User: The target is a putative transcriptional regulator from Spongiibacter. Its site is a largely helical, hydrophobic surface bordered by charged residues.

Target sequence: MELIRARSRHNALPQLGELELALLELLWQKPGSDVKALASALTPERRPSISTLQSTVERLHRKNLLDRSKQGHAYVYTPVVKRGELMGRLIGDVINALHDGPTETILSGFVNAAASIDNDSLDRLKLLIDKHETNRRNA

Starting minibinder: SLKAEYNIMYPLYLIYLLILGEGLDEAREAGDEEATERVENAIEKAKEAFAKYRKNYEEKMRALQ

Backbone model:
């Protein structure tokens, strides 16, 4: 029974790496890109190896976040989730983590840091958190 | 704990990047080059700030072990 409980986490959104998110952002802009095109879209200072990019898009495919199709000798990738859907799943993860601990100080610190970068995005974040809490209470 | 804090900070960081990504798409669709550059800079600043946070977190975790 312990093994079954360990596997019940499949209902949660798979953990997302920073490179995985960056590639999703590129693929939302240009669906159907191959690894070569993704490499070209990254700045040279931050460009991982082709091997790393290939393994990363395959992880996204295994997580059911990308579809792939073979065009010639290379796969092309298309997102199967919209940005809003991914965002909603991540907000759920934050709210669940907050229920497990008193983290209001952490949230306040993050909000203050984000405000120093961009106030418009901070307002969107506040609205999304409020909306998700309202939906949780109504469910 | 430091680990509990990180487990909240990381998904918040990803959410913030997604919000900025929406703003970037909106600016590009509007043809607003100034807004596009502003949002691109905000994305870079957010990445730099989190990288510093993550480095400090990793150093603290190693010191505890």
């Amino acid at each position: 029974m312990e093994l079954i409980r360990a596997r019940s986490r499949h209902n949660a959104l798979p953990q997302l790496g920073e490179l995985e998110l960056a590639l999703l952002e590129l693929l939302w802009q240009k669906p159907g890109s191959d690894v070569k095109a993704l490499a070209s879209a990254l700045t040279p200072e931050r460009r991982p190896s082709i091997s790393t990019l290939q393994s990363t898009v395959e992880r996204l495919h295994r997580k059911n976040l990308l579809d792939r199709s073979k065009q010639g000798h290379a796969y092309v990738y298309t997102p199967v989730v919209k940005r809003g859907e991914l965002m909603g799943r991540l907000i759920g993860d934050v709210i669940n983590a907050l229920h497990d601990g008193p983290t209001e100080t952490i949230l306040s610190g993050f909000v203050n840091a984000a405000a120093s970068i961009d106030n418009d995005s901070l307002d969107r974040l506040k609205l999304l958190i409020d909306k998700h809490e309202t939906n949780r209470r109504n469910a | 704990s430091l680990k509990a804090e990180y487990n909240i900070m990381y998904p918040l960081y990803l959410i913030y990047l997604l919000i900025l990504g929406e703003g970037l798409d909106e600016a590009r669709e509007a043809g607003d080059e100034e807004a596009t550059e502003r949002v691109e800079n905000a994305i870079e600043k957010a990445k730099e700030a989190f990288a510093k946070y993550r480095k400090n977190y990793e150093e603290k975790m190693r010191a505890l072990q």

How should I read the mutations?

Advisor: Each step mutates the binder and is compared with the template, the best design so far. All structures and changes in binding are computed, not measured.

User: Could you check whether L12V gives the target a stronger partner than the template?

Advisor: No, an equivalent one is predicted, so the template stays. Leu12, on the binder's first helix, lies against target Val94, Leu107 and Phe110. The shorter valine reaches only Val94, and nearby contacts rearrange, apparently at little net cost.

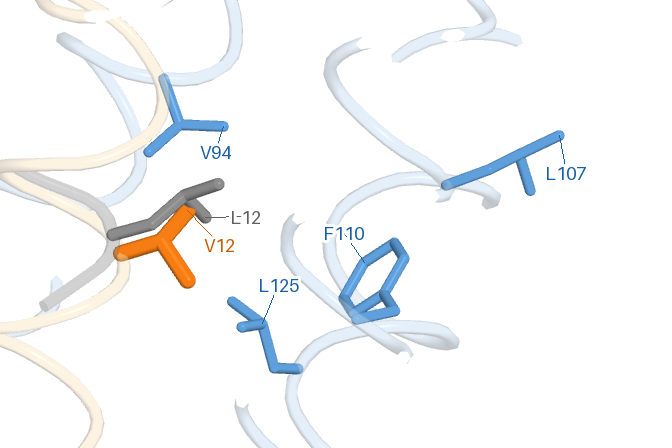
L12V near target Val94, Leu107 and Phe110, with the old side chain gray, the new one orange and target residues blue. Throughout, dashed lines are the polar contacts of just the one model drawn; the text counts only contacts that most of the models share.

User: Could Y10K weaken the interaction?

Advisor: Yes, weaker binding is predicted, so it is not kept. The first-helix tyrosine rests on target Leu16 and hydrogen-bonds to the backbone of Leu16 and Glu18. Here lysine only grazes that stretch.

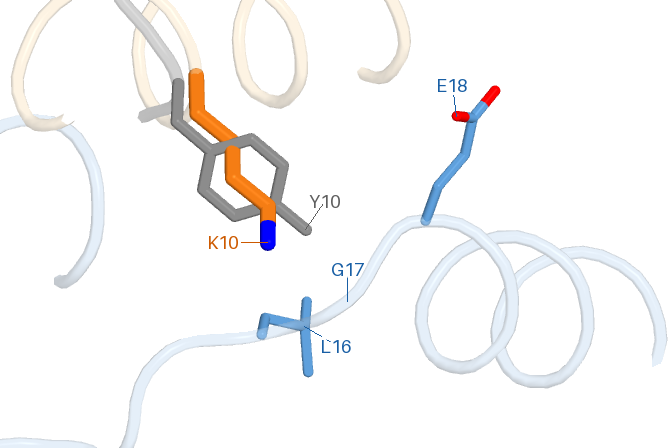
Y10K beside target Leu16, Gly17 and Glu18.

User: Does Y16F hurt or help binding?

Advisor: It is predicted to help, and joins the template. This first-helix ring loses its hydrogen bond to the target's Ala114 backbone but still meets Phe110, Ala114, Ile117 and Ser121, and adds Leu122. These mostly nonpolar surroundings may suit a ring without a hydroxyl.

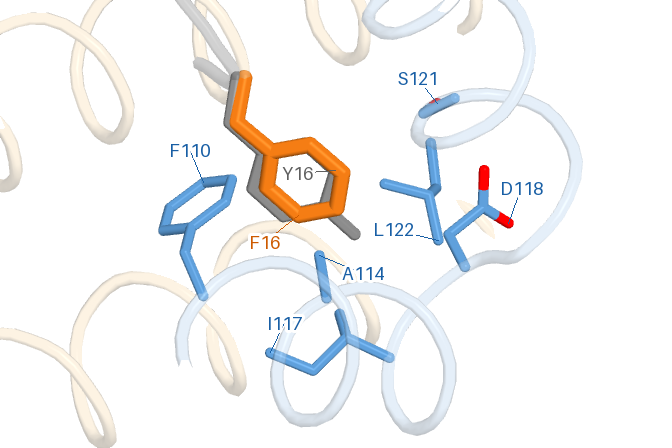
Y16F among target Phe110, Ala114, Ile117 and Leu122.

User: Does G23R make a stronger partner?

Advisor: Yes, a stronger one is predicted, and it becomes the template. Glycine hardly reaches target Arg124. Arginine forms salt bridges with target Asp118 and Asp120 and a hydrogen bond with Ser121, which seem to outweigh lying against the like-charged Arg124. Replacing glycine may also steady the first helix.

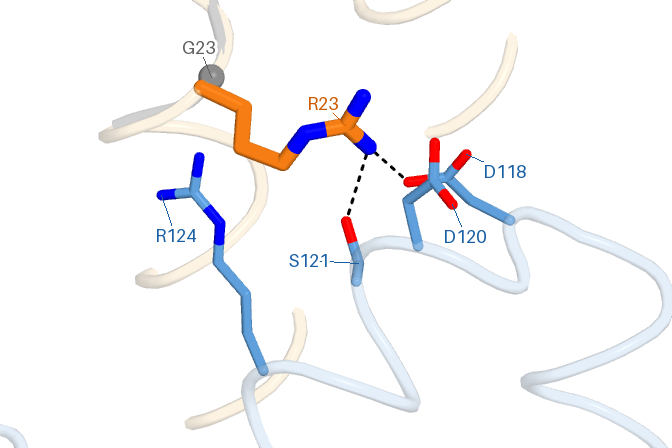
G23R with target Asp118, Asp120, Ser121 and Arg124.

User: Could K45R+A46V weaken the interaction?

Advisor: Yes, it is expected to, and neither is kept. Both new second-helix side chains touch target Ile117, and the arginine bonds to the target's Ser116 backbone. Binder Phe16 loses its own contact with Ile117, which suggests crowding, though neither mutation can be singled out.

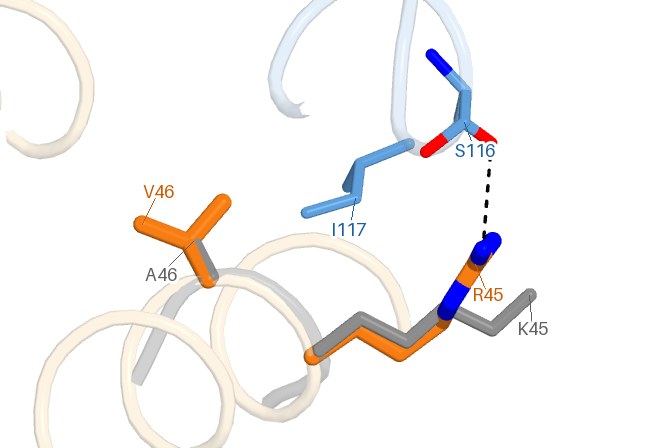
K45R+A46V beside target Ser116 and Ile117.

User: Say whether R23A+D25T hurts or helps.

Advisor: It hurts predicted binding, so the template stands. Alanine gives up the links to target Asp118, Asp120 and Ser121. Further along the first helix, threonine loses aspartate's salt bridge to target Arg83 and hydrogen bond to Gln29. Either loss could contribute.

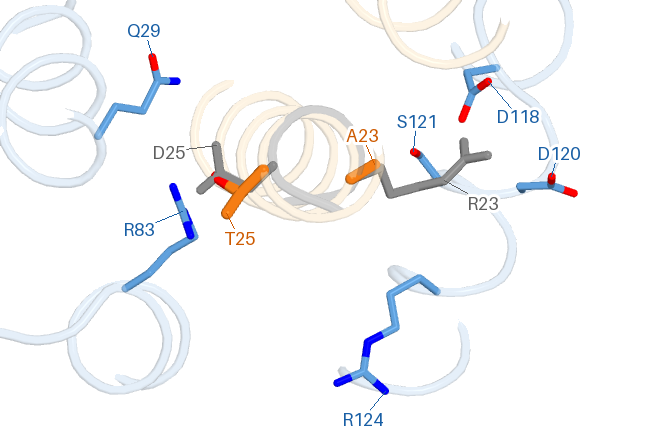
R23A+D25T with target Gln29, Arg83, Asp118 and Asp120.

User: Would L18S give the target a stronger partner?

Advisor: No, a far weaker one is predicted, and leucine stays. Binder Leu18 nestles among target Leu21, Trp28, Arg83, Leu86 and Met87. With serine, the binder cannot be placed reliably. A small polar group probably cannot replace this hydrophobic anchor of the first helix.

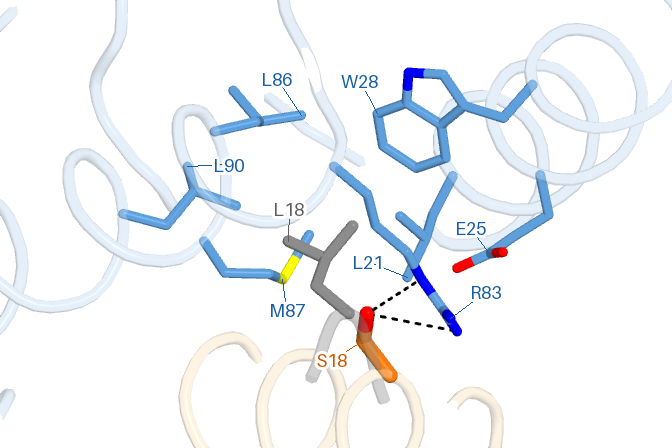
L18S among target Leu21, Trp28, Leu86 and Met87.

User: Might Y10R+F16W weaken the interaction?

Advisor: Yes, a large loss is predicted, so both are dropped. Arginine bonds to the target backbone from Pro14 to Leu16, and tryptophan to target Asp118. However, binder Tyr13 loses target Glu18, and binder Leu14 loses target Leu16. The larger ring may disturb the helix's fit, but its effect is not isolated.

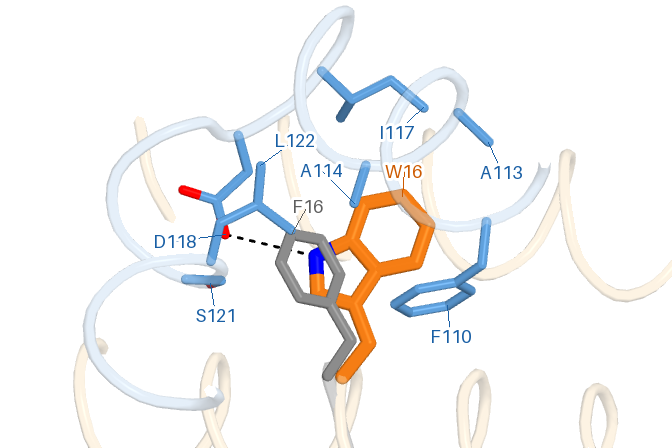
F16W among target Phe110, Ala114, Ile117 and Asp118.

User: Does L14Y+A42L hurt or help?

Advisor: Neither: predicted binding is similar, and the template is unchanged. On the first helix, tyrosine trades contact with target Leu90 for a hydrogen bond to the target's Leu16 backbone. On the second, leucine presses against target Ile117 and Asp118, which alanine only brushes. Hydrogen bonds to target Glu18 disappear, so gains and losses may cancel.

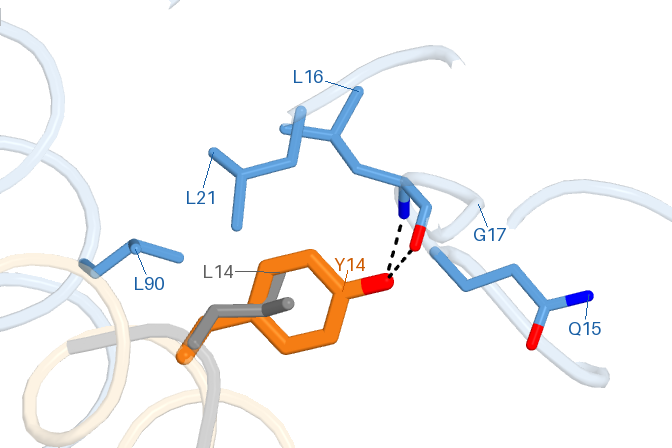
L14Y near target Leu16, Leu21 and Leu90.

User: Can you check whether R23E makes a stronger partner?

Advisor: It makes a weaker one in the prediction, so arginine remains. Glutamate pairs with target Arg124 and bonds to Ser121, but forfeits both aspartate salt bridges. Its negative charge near target Asp118 probably adds a penalty.

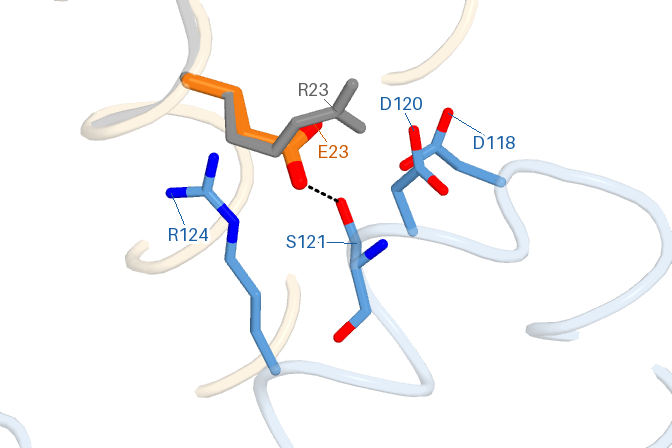
R23E with target Asp118, Asp120, Ser121 and Arg124.

User: Could R23N weaken the interaction?

Advisor: Yes, modelled binding weakens, and the template holds. Asparagine hydrogen-bonds to target Ser121 and Arg124, but these neutral links apparently cannot replace the salt bridges to Asp118 and Asp120.

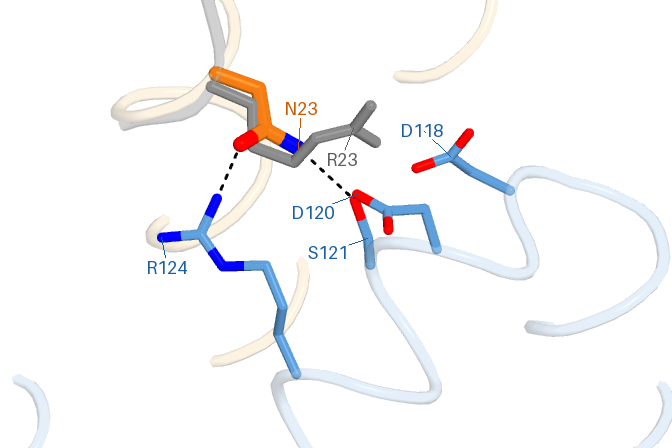
R23N beside target Asp118, Asp120, Ser121 and Arg124.

User: Tell me whether A42I hurts or helps.

Advisor: It is predicted to hurt and is set aside. Isoleucine meets target Asp118 more fully than alanine does, but binder Leu20 loses that same residue and binder Lys45 loses target Ile117. The branched side chain may displace its neighbours.

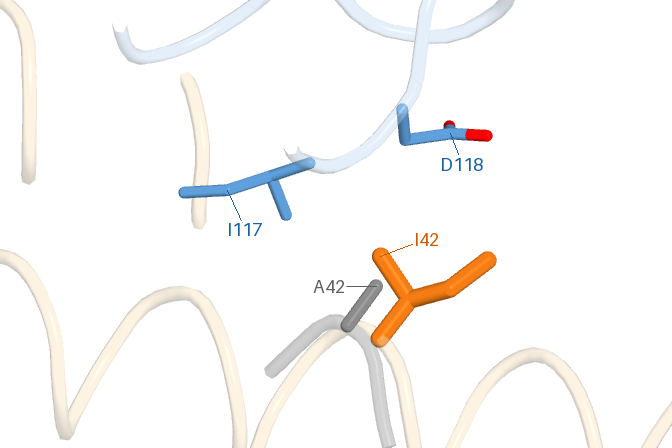
A42I beside target Ile117 and Asp118.

User: Does L14Y alone make a stronger partner?

Advisor: No, a far weaker one is predicted, and it is discarded. Leucine sits against target Leu16 and Leu90, whereas tyrosine finds no lasting contact. The binder shifts, losing its hydrogen bonds to target Glu18. A42L therefore seems to compensate for the tyrosine in the earlier pair, though the contacts do not establish how.

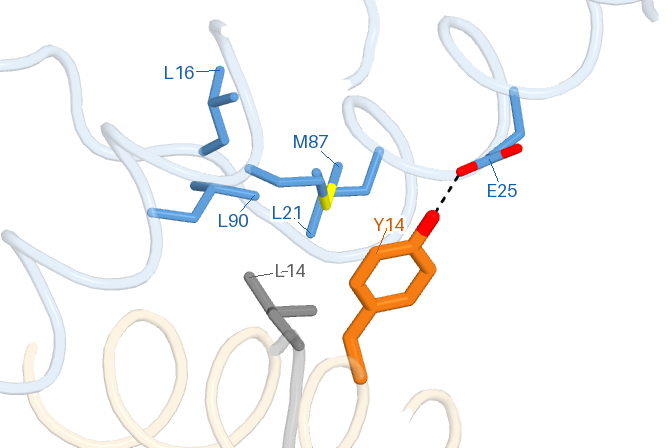
L14Y with target Leu16, Leu21, Met87 and Leu90.

User: Could I19T+L20S weaken the interaction?

Advisor: Yes, severely in the prediction, so neither carries forward. On the first helix, Ile19 contacts target Ser121, Arg124, Leu125 and Leu128, while Leu20 meets target Asp118 and Ser121. The variant has no dependable bound arrangement. Smaller polar side chains probably sacrifice this packing, with each one's share unknown.

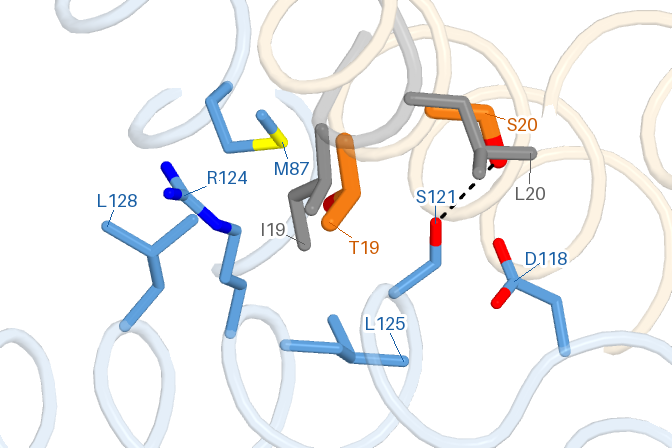
I19T+L20S near target Asp118, Ser121, Leu125 and Leu128.

User: Does L12E+R28L hurt or help?

Advisor: It greatly hurts predicted binding and is rejected. Binder Leu12 contacts target Val94 and Phe110, while binder Arg28 only skims target Gln29. The variant's placement is uncertain. Burying glutamate's charge is a plausible cause, but the pair does not isolate it.

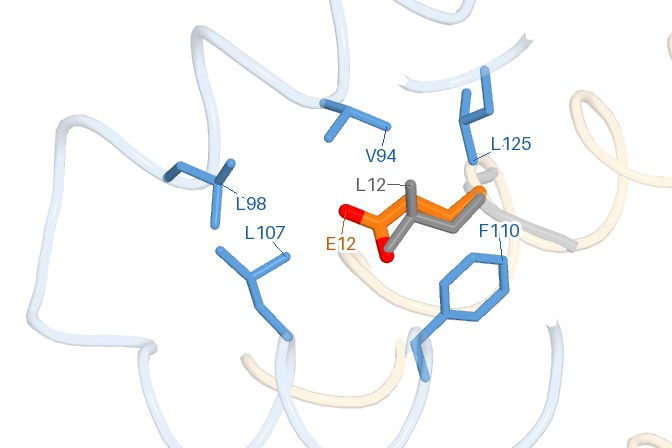
L12E, overlaid on the earlier design's pose, near target Val94, Leu107 and Phe110.

User: Would Y10K+A42S give the target a stronger partner?

Advisor: Yes, a stronger one is predicted, and both enter the template. Lysine retains a hydrogen bond to the target's Leu16 backbone, though those to Glu18 are lost. Serine adds bonds that alanine cannot make, to target Asp118 and the Ile117 backbone. Y10K alone fares worse, which points toward serine, but that comparison uses an earlier template, so the credit is uncertain.

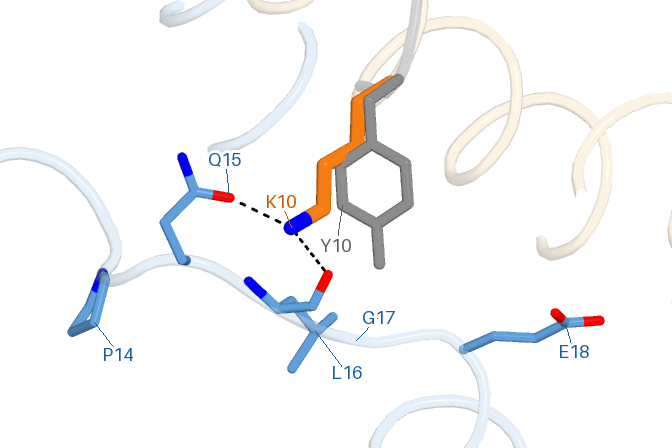
Y10K beside target Pro14, Leu16 and Glu18.

User: Might K10I+A49M weaken the interaction?

Advisor: Yes, that is the prediction, so the template stays. Isoleucine cannot make lysine's bond to the target's Leu16 backbone and scarcely reaches Gln15. Second-helix methionine improves on alanine's faint contact with target Ile117. The lost bond may matter more, but the effects are not separated.

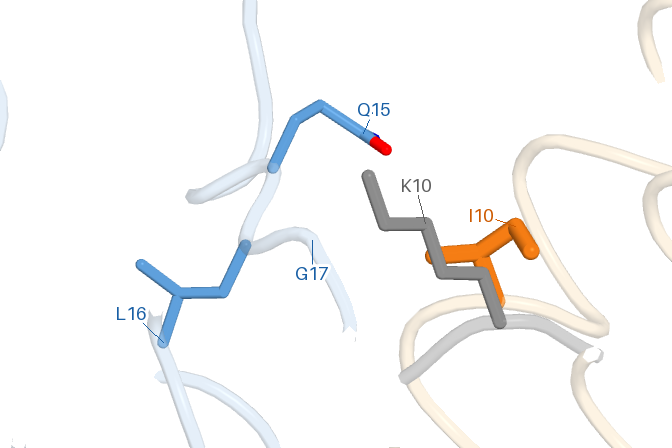
K10I near target Gln15, Leu16 and Gly17.

User: Say whether R23T hurts or helps.

Advisor: It hurts computed binding, and arginine is retained. Threonine hydrogen-bonds only to target Arg124. It is uncharged and probably too short to engage Asp118 and Asp120 as arginine does.

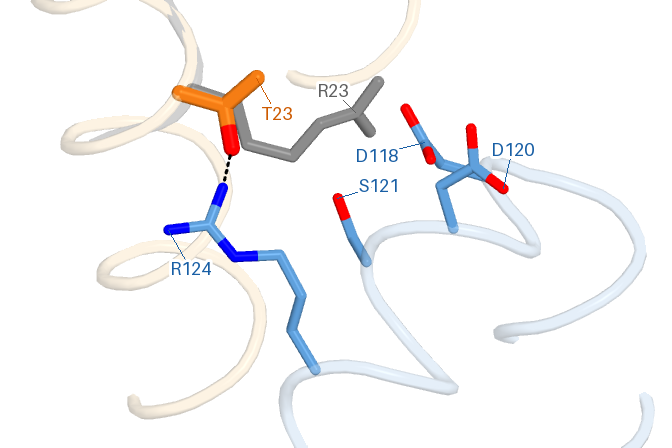
R23T with target Asp118, Asp120, Ser121 and Arg124.

User: Which design is best overall?

Advisor: The one carrying Y10K+F16 in place of tyrosine, arginine at 23 and serine at 42, written in full as Y10K+Y16F+G23R+A42S. It is predicted to bind far better than the start, with a confidently modelled interface.

Final sequence: SLKAEYNIMKPLYLIFLLILGERLDEAREAGDEEATERVENSIEKAKEAFAKYRKNYEEKMRALQ

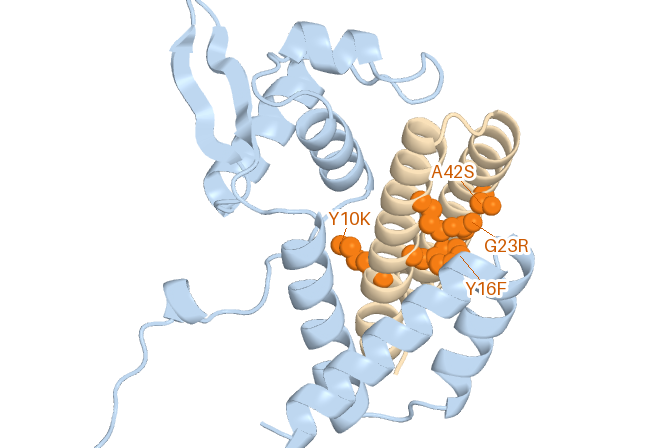
The whole final complex, with the target pale blue, the binder pale orange and side chains that differ from the start as orange spheres.

User: What does this target want from a binder?

Advisor: The predictions favor a hydrophobic face on the binder's first helix: Leu18 against target Leu21, Trp28 and Met87, Leu14 against target Leu16 and Leu90, and Ile19 and Leu20 around target Ser121. Binder position 16 prefers phenylalanine to tyrosine, and position 12 accepts leucine or valine.

At the rim, they favor a long positive side chain at binder position 23 to reach target Asp118 and Asp120, with arginine beating glycine, glutamate, asparagine and threonine. The binder's acidic Glu22, Asp25 and Glu26 pair with target arginines. On the second helix, small polar Ser42 does well together with Lys10 on the first.

They disfavor polar or charged replacements on the hydrophobic face, tyrosine alone at position 14, and most added bulk facing target Ile117 and Asp118, where new contacts can come at the expense of existing ones.